The target is a bacterial thioredoxin-dependent peroxiredoxin.

Target sequence: MSLATELQAVTENVRQQAPENVFTTMEAATAKLAATGITDQALQTGQTMPDFELPDATGKSVSSSELRAKGLLLISFYRGNWCPYCNLELQALQARLDDIAALGATLVAISPESPDQSLTTQEKFDLKFPVLTDTGNQVARQFGLVFTLDESLRPIYNNFGIDITTHNGDQSFELPVPATYLVAADGTVLNHFVDVDYRERLAPETALAWLQAAQ

Starting minibinder: MTYEEAIKKLASMDDLDEGYAFLRENFDLLFENAGDDEEMGDDLWQGYFTKYDFAYFLKKLKAAQ

A model of the two together, with the target as the first chain:
């Protein structure tokens, strides 16, 4: 089953459990975020990636410049393990991890969730790539991906059992727009996928095509 | 079927596809009666959406029995 089909199934499951005004509120919040121009302001293909140093789930520091020195760097920004769309995407990337590595790329995932939650994410899905904690969205902000969860969505998230402030360890309600970046050894962004619709994710087959084209 | 009976049955199931189908068939019973147990409510909600989240939930549920 493709990632796109699985993502659509999540949306159908939400429709079965949530009143219609939930969807109109979500769509309005997405439209409001789109109107900020964040997709055009985020880091773009052809630009140079800002380097970073972030802890993995065990607390070990991971350097982007050291990763780039090994070859291609594939970066997935995700919102947190409370997000079923993120969880499907991470699993889809895990299923293709050997293919990604065979094409000379290191995969890392980045989110604002606390180190304990990053460890939970890694263990929950048996992920064999680094899951990095970006406390306060410092790296996501340098990529131009940070937005604040719309106030209209906060009661809806609460009713779904989602407590972003506990997951992230702060009261900001800030999240990254989910994004995928392919970065060359010299730091040049070769490809990017950024969509304000949090239900849209890059298909892993497209990521592999990016890697193949970069050979 | 009572909430307690449904939880015990779910925790006893070894086949992931059958367990996931059981959760989806009985979701309203399980979710509405998890009420004051916020962690159980969150786990049921997440486990409804994907089989991967469900597998993690089922592991936690079995460990608690």
């Amino acid at each position: 089953m493709s990632l796109a089909t699985e993502l659509q199934a999540v949306t159908e499951n939400v429709r079965q459990q949530a009143p219609e005004n939930v969807f109109t509120t979500m769509e309005a919040a997405t439209a409001k975020l789109a109107a900020t121009g964040i997709t055009d302001q985020a880091l773009q293909t052809g630009q140079t990636m800002p380097d970073f140093e972030l802890p993995d789930a065990t607390g070990k520091s991971v350097s982007s410049s050291e990763l780039r020195a090994k070859g291609l760097l594939l970066i997935s920004f995700y919102r947190g393990n409370w997000c079923p769309y993120c969880n499907l995407e991470l699993q889809a990337l895990q299923a293709r991890l050997d293919d990604i590595a065979a094409l000379g790329a290191t995969l890392v995932a980045i989110s604002p969730e606390s180190p304990d939650q990053s460890l939970t994410t890694q263990e929950k899905f048996d992920l064999k790539f680094p899951v990095l904690t970006d406390t306060g969205n410092q790296v996501a902000r340098q990529f131009g991906l940070v937005f604040t969860l719309d106030e209209s969505l906060r009661p809806i998230y609460n009713n779904f059992g989602i407590d972003i402030t506990t997951h992230n360890g702060d009261q900001s309600f800030e999240l990254p727009v989910p994004a995928t970046y392919l970065v060359a050894a010299d730091g040049t962004v070769l490809n990017h996928f950024v969509d304000v619709d949090y239900r849209e994710r890059l298909a892993p087959e497209t990521a592999l095509a990016w890697l193949q084209a970069a050979q | 079927m009572t909430y307690e009976e449904a939880i015990k049955k779910l925790a006893s199931m070894d086949d992931l596809d059958e367990g996931y189908a059981f959760l989806r068939e009985n979701f309203d019973l399980l979710f509405e009666n998890a009420g004051d147990d916020e962690e159980m409510g969150d786990d049921l909600w997440q486990g409804y959406f994907t089989k991967y989240d469900f597998a993690y939930f089922l592991k936690k549920l079995k460990a608690a029995q």

All structures and binding changes here are computed predictions, not measurements.

Trial 1 is G41R, in helix 3 of the binder. Bottom line: predicted binding is about the same. Neither glycine nor arginine holds a steady contact with the target, and a new hydrogen bond from binder Y52 to target E6 brings no evident benefit. The starting design remains the parent, the best design so far on which each trial builds.

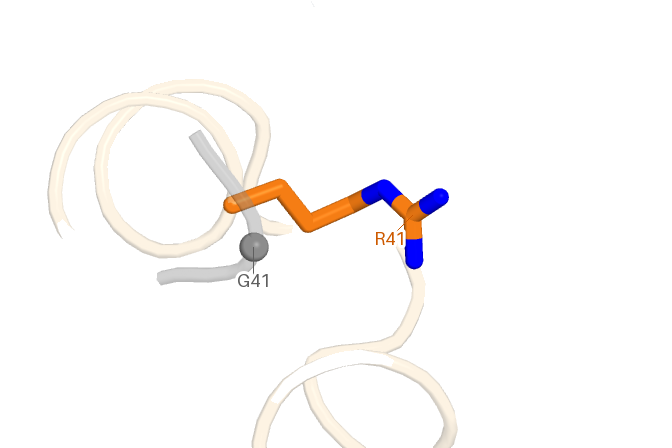
G41R, with the old side chain gray and the new one orange; target residues are blue in close-ups, but none is near enough to draw here. Here and below, any dashes link polar atoms that lie close in one sampled model; some don't hold up in repeat predictions, and the text doesn't count them.

Trial 2 is T50Y, in the loop after binder helix 3. On a quick pass, it seems to hurt modelled binding. The threonine rests against target P84 and L88, whereas the tyrosine variant cannot be placed with confidence. An aromatic ring may be too large to fit against this target helix. T50 stays.

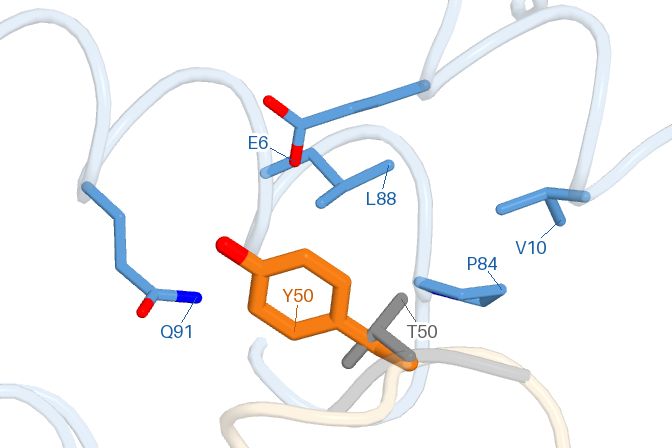
T50Y with target E6, V10, P84, L88 and Q91.

Trial 3 moves to binder helix 4. Under D53M, predicted affinity goes down. The aspartate hydrogen-bonds to target N87 and lies against target K124, forming a salt bridge. Methionine has no charge and is a poor hydrogen-bond partner, which may be why the variant has no reliable docking. The parent keeps D53.

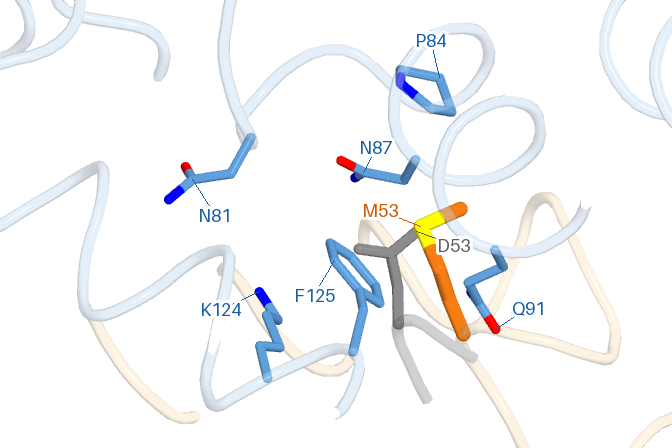
D53M with target N81, P84, N87, Q91, K124 and F125.

Trial 4 is F27Q+D42R+Q46N, spanning binder helices 2 and 3. Bottom line: poorer predicted binding. In the parent, F27 leans on target Q17, D42 sits against target G161, and Q46 hydrogen-bonds to target K124. The variant's placement is too uncertain to show which contacts survive, and no single replacement can be blamed. None is kept.

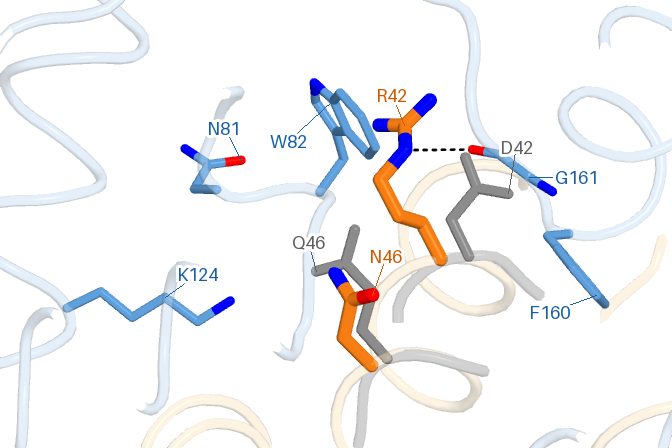
Q46N and D42R with target N81, W82, K124, F160 and G161.

Trial 5 is Y48H, in binder helix 3, and at first pass it seems binding-neutral in the model. The tyrosine lies along target N13 and Q17 and hydrogen-bonds to Q16 and Q17. Histidine instead hydrogen-bonds to N13, while binder F49 loses its hold on that residue. This amide-rich stretch of target helix apparently accepts either polar ring. The parent is unchanged.

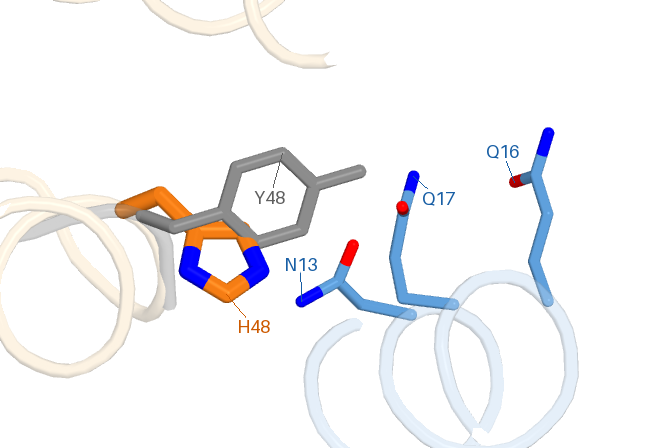
Y48H with target N13, Q16 and Q17.

Trial 6 stays in binder helix 3. Under E38K+G41R+D42Q, computed affinity goes up. E38 and G41 have no steady target partners, but K38 hydrogen-bonds to target N158, and R41 to both the side chain and backbone of target N159. Q42 meets target G161 as the aspartate does, and binder Q46 gains a hydrogen bond to the backbone of target N81.

Trading acidic groups for long hydrogen-bond donors plausibly suits these amides and backbone carbonyls. G41R alone is neutral in trial 1, so the credit goes to the set, which becomes the parent.

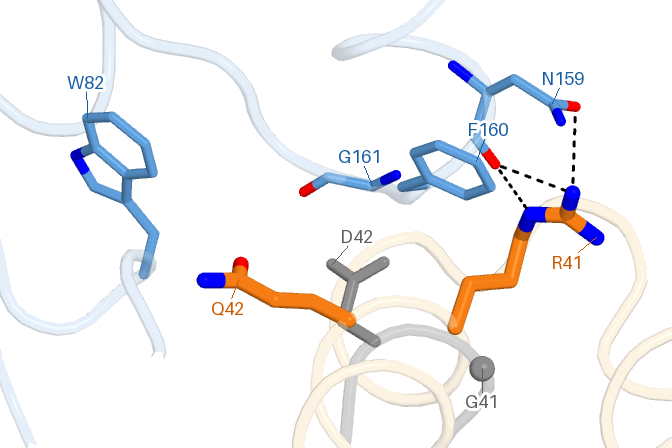
D42Q and G41R with target W82, N159, F160 and G161.

Trial 7 is D28N, in binder helix 2. Bottom line: modelled binding is essentially unaffected. Acid and amide alike only graze target Q17. Binder K38 loses its hydrogen bond to target N158, which suggests that this bond is not essential to the previous gain. D28 stays.

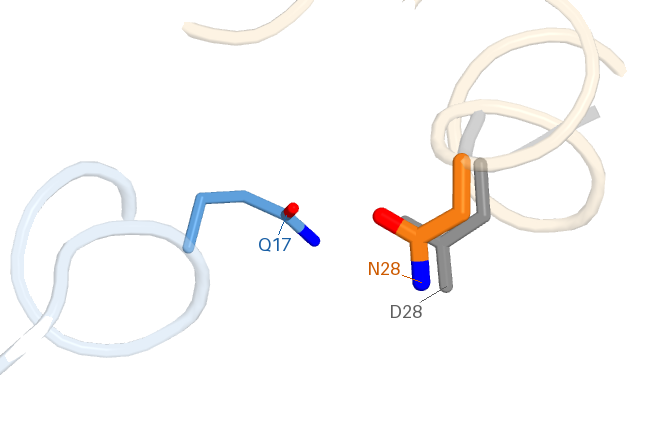
D28N with target Q17.

Trial 8 is W45P, within binder helix 3. On a quick pass, it seems to hurt predicted binding severely. The tryptophan spans target Q17 and F160, linking separate parts of the site, and with proline no trustworthy bound arrangement emerges. Proline both removes the broad ring and lacks the backbone NH that a helix needs, so lost packing and a distorted helix could each contribute. The parent keeps W45.

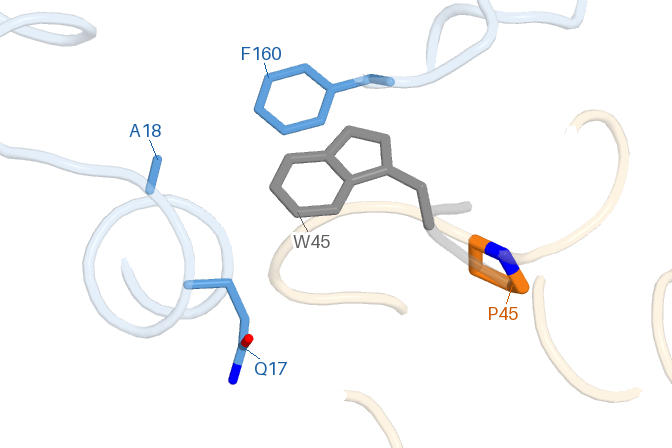
W45P laid onto the parent's pose, with target Q17, A18 and F160.

Trial 9 returns to binder helix 4. Under Y52S, expected affinity goes up. The tyrosine presses against target L88, Q91 and F125, while serine gives up that packing for a hydrogen bond to Q91. A small hydroxyl side chain may fit beside this amide more comfortably than a bulky ring, even though it covers less surface. Y52S is carried forward.

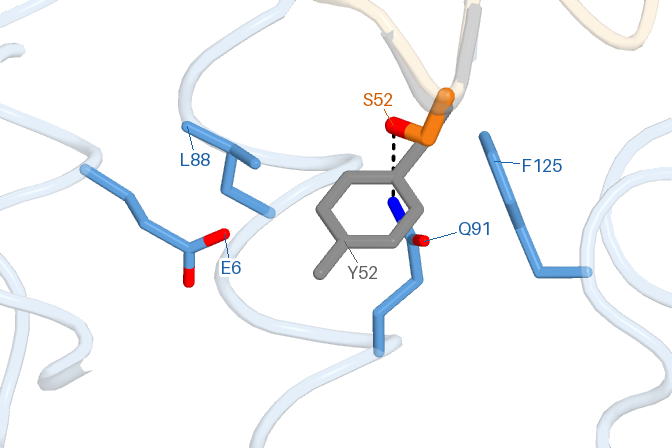
Y52S with target E6, L88, Q91 and F125.

Trial 10 is Y56A, a turn further along the same helix. Bottom line: poorer computed binding. The tyrosine covers target T120 and K124, but alanine reaches only K124, and binder F31 also comes away from target F160. Here the ring probably earns its place by lying across the nonpolar parts of the threonine and lysine. Y56 stays.

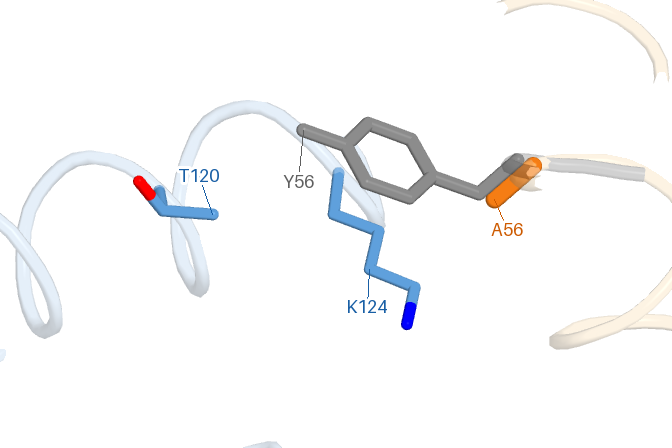
Y56A with target T120 and K124.

Trial 11 is F27T, in binder helix 2, and at first pass it seems to help predicted binding. Threonine touches target Q17 just as phenylalanine does. Elsewhere, binder F49 picks up target F160 as binder F31 leaves it, and hydrogen bonds from binder R41 to target N159 and binder Y48 to target Q17 drop out. These mixed shifts do not clearly explain the gain. F27T joins the parent.

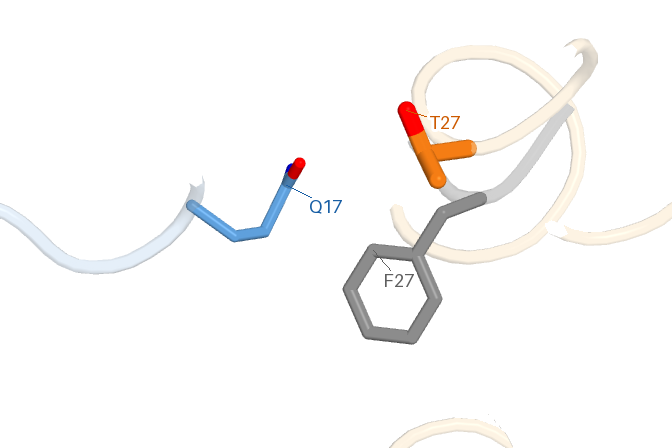
F27T with target Q17.

Trial 12 spans binder helices 3 and 4. Under R41F+Q42R+D53S, modelled affinity goes down. F41 settles against target N159 and G161, which R41 only brushes, and R42 keeps the contact with G161. S53 hydrogen-bonds to target K124 but lacks the aspartate's salt bridge and its bond to target N87.

Binder W45 and Y48 gain hydrogen bonds, while binder T27 loses target Q17 and binder Q46 loses the backbone of target N81. A cost from removing the charge at position 53 would agree with trial 3, although this trial does not isolate it. The set is dropped.

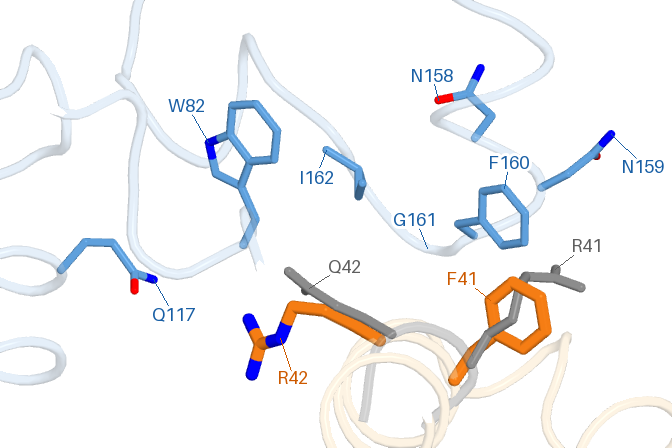
R41F and Q42R with target W82, Q117, N158, N159, F160, G161 and I162.

Trial 13 is F49Y, at the end of binder helix 3. Bottom line: weaker predicted binding. Both residues make a backbone hydrogen bond to target N13 and sit against target V14 and P84, but tyrosine trades packing with target F160 for N13. Its hydroxyl may be unwelcome in this largely nonpolar patch, and restored hydrogen bonds from binder R41 and Y48 do not compensate. The parent is unchanged.

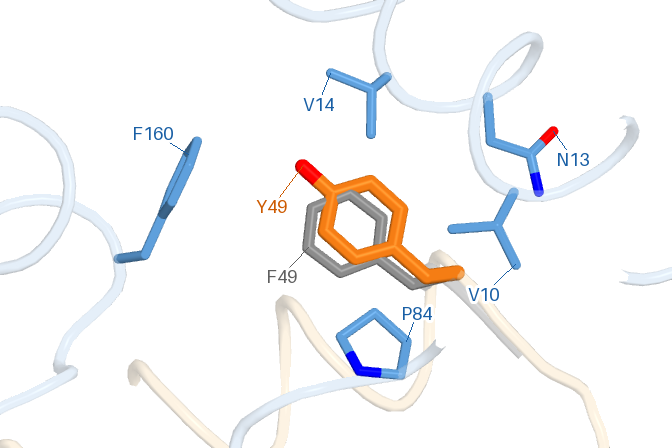
F49Y with target V10, N13, V14, P84 and F160.

Trial 14 is R41K, in binder helix 3. On a quick pass, it seems neutral for computed binding. Arginine skims the target from N158 to G161, whereas lysine lies against F160 and G161, and binder W45 gains a hydrogen bond to the backbone of target N159. Either long, basic side chain appears to serve. R41 stays.

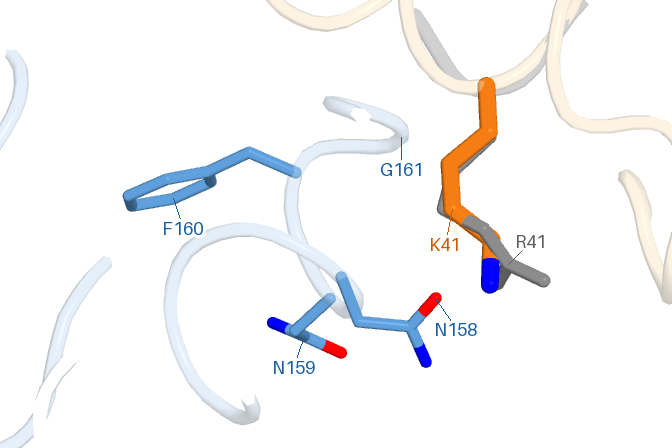
R41K with target N158, N159, F160 and G161.

Trial 15 changes the next binder residue. Under Q42L, predicted affinity holds steady. Leucine keeps the contact with target G161, adds target W82 and makes a backbone-to-backbone hydrogen bond with target F160. Binder Y48 also regains its bond to target Q17. The extra contacts bring no clear advantage, and the glutamine amide looks dispensable. The parent keeps Q42.

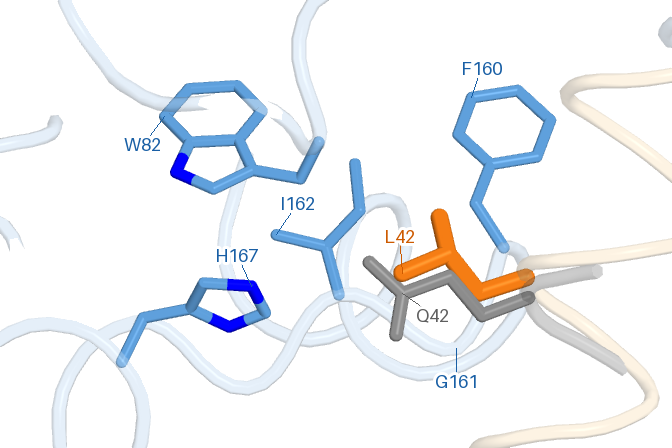
Q42L with target W82, F160, G161, I162 and H167.

Trial 16 is F49L, at the end of binder helix 3. Bottom line: improved modelled binding. Leucine retains the backbone hydrogen bond to target N13 and the packing with V14 and P84, and trades target F160 for contact with N13. Around it, binder F31 returns to target F160, binder W45 reaches target V14, and binder D28 hydrogen-bonds to target Q17.

Tyrosine makes the same trade and fares worse, so the trade alone cannot be the reason. More likely, a smaller nonpolar side chain lets its neighbours settle against the target. F49L is carried forward.

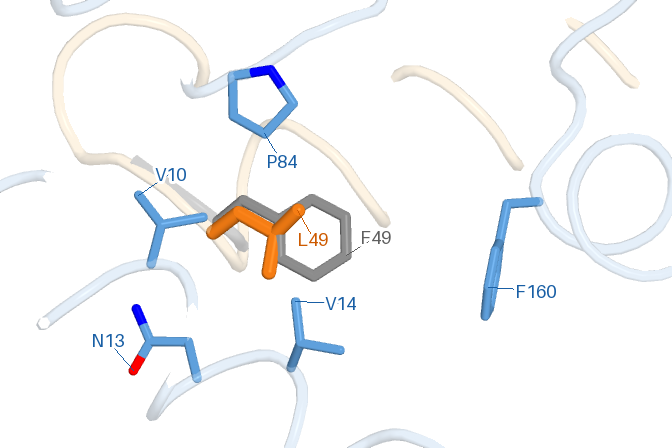
F49L with target V10, N13, V14, P84 and F160.

Trial 17 revisits binder position 42. Under Q42K, expected affinity holds steady. Glutamine and lysine both rest against target G161 and share a backbone-to-backbone hydrogen bond with target F160. That bond needs no particular side chain, which may explain why lysine and leucine are both tolerated. Q42 stays.

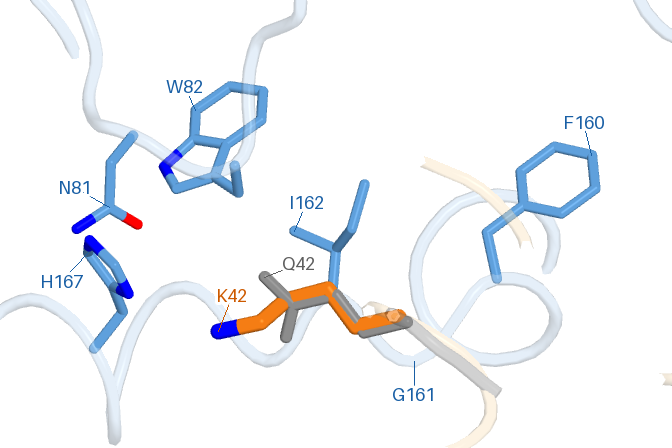
Q42K with target N81, W82, F160, G161, I162 and H167.

The best design overall is the variant from trial 16, carrying F27T+E38K+G41R+D42Q+F49L+Y52S. It is predicted to bind far better than the start, and its interface is modelled with confidence.

Final sequence: MTYEEAIKKLASMDDLDEGYAFLRENTDLLFENAGDDKEMRQDLWQGYLTKSDFAYFLKKLKAAQ

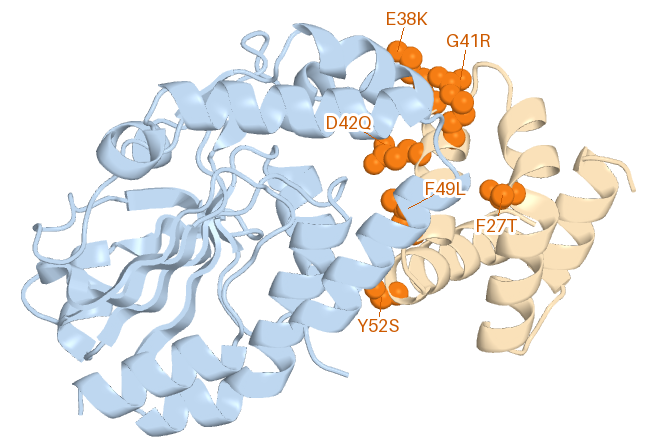
The whole final complex, with the target pale blue, the binder pale orange and the side chains that differ from the start as orange spheres.

The predictions favor a nonpolar centre on binder helix 3: a broad W45 across target V14, Q17 and F160, and a compact L49 against target N13, V14 and P84. At position 49, leucine outranks phenylalanine, which outranks tyrosine. In the adjoining loop and helix 4, they favor a small T50 beside target L88, a small polar S52 for target Q91, an acidic D53 for target N87 and K124, and an aromatic Y56 over K124.

Around that centre, threonine is preferred to phenylalanine at binder position 27, and K38, R41 and Q42 are favored as a group near target N158 to G161. There is latitude for histidine at 48, asparagine at 28, lysine at 41, and leucine or lysine at 42. Binder R24 hydrogen-bonds to target N13, but its importance is untested.

The replacements to avoid, by these predictions, are proline at 45 above all, then tyrosine at 49 or 50, alanine at 56, and loss of the acid at 53. Both sets containing arginine at 42 also fare worse, though neither shows that it is the cause.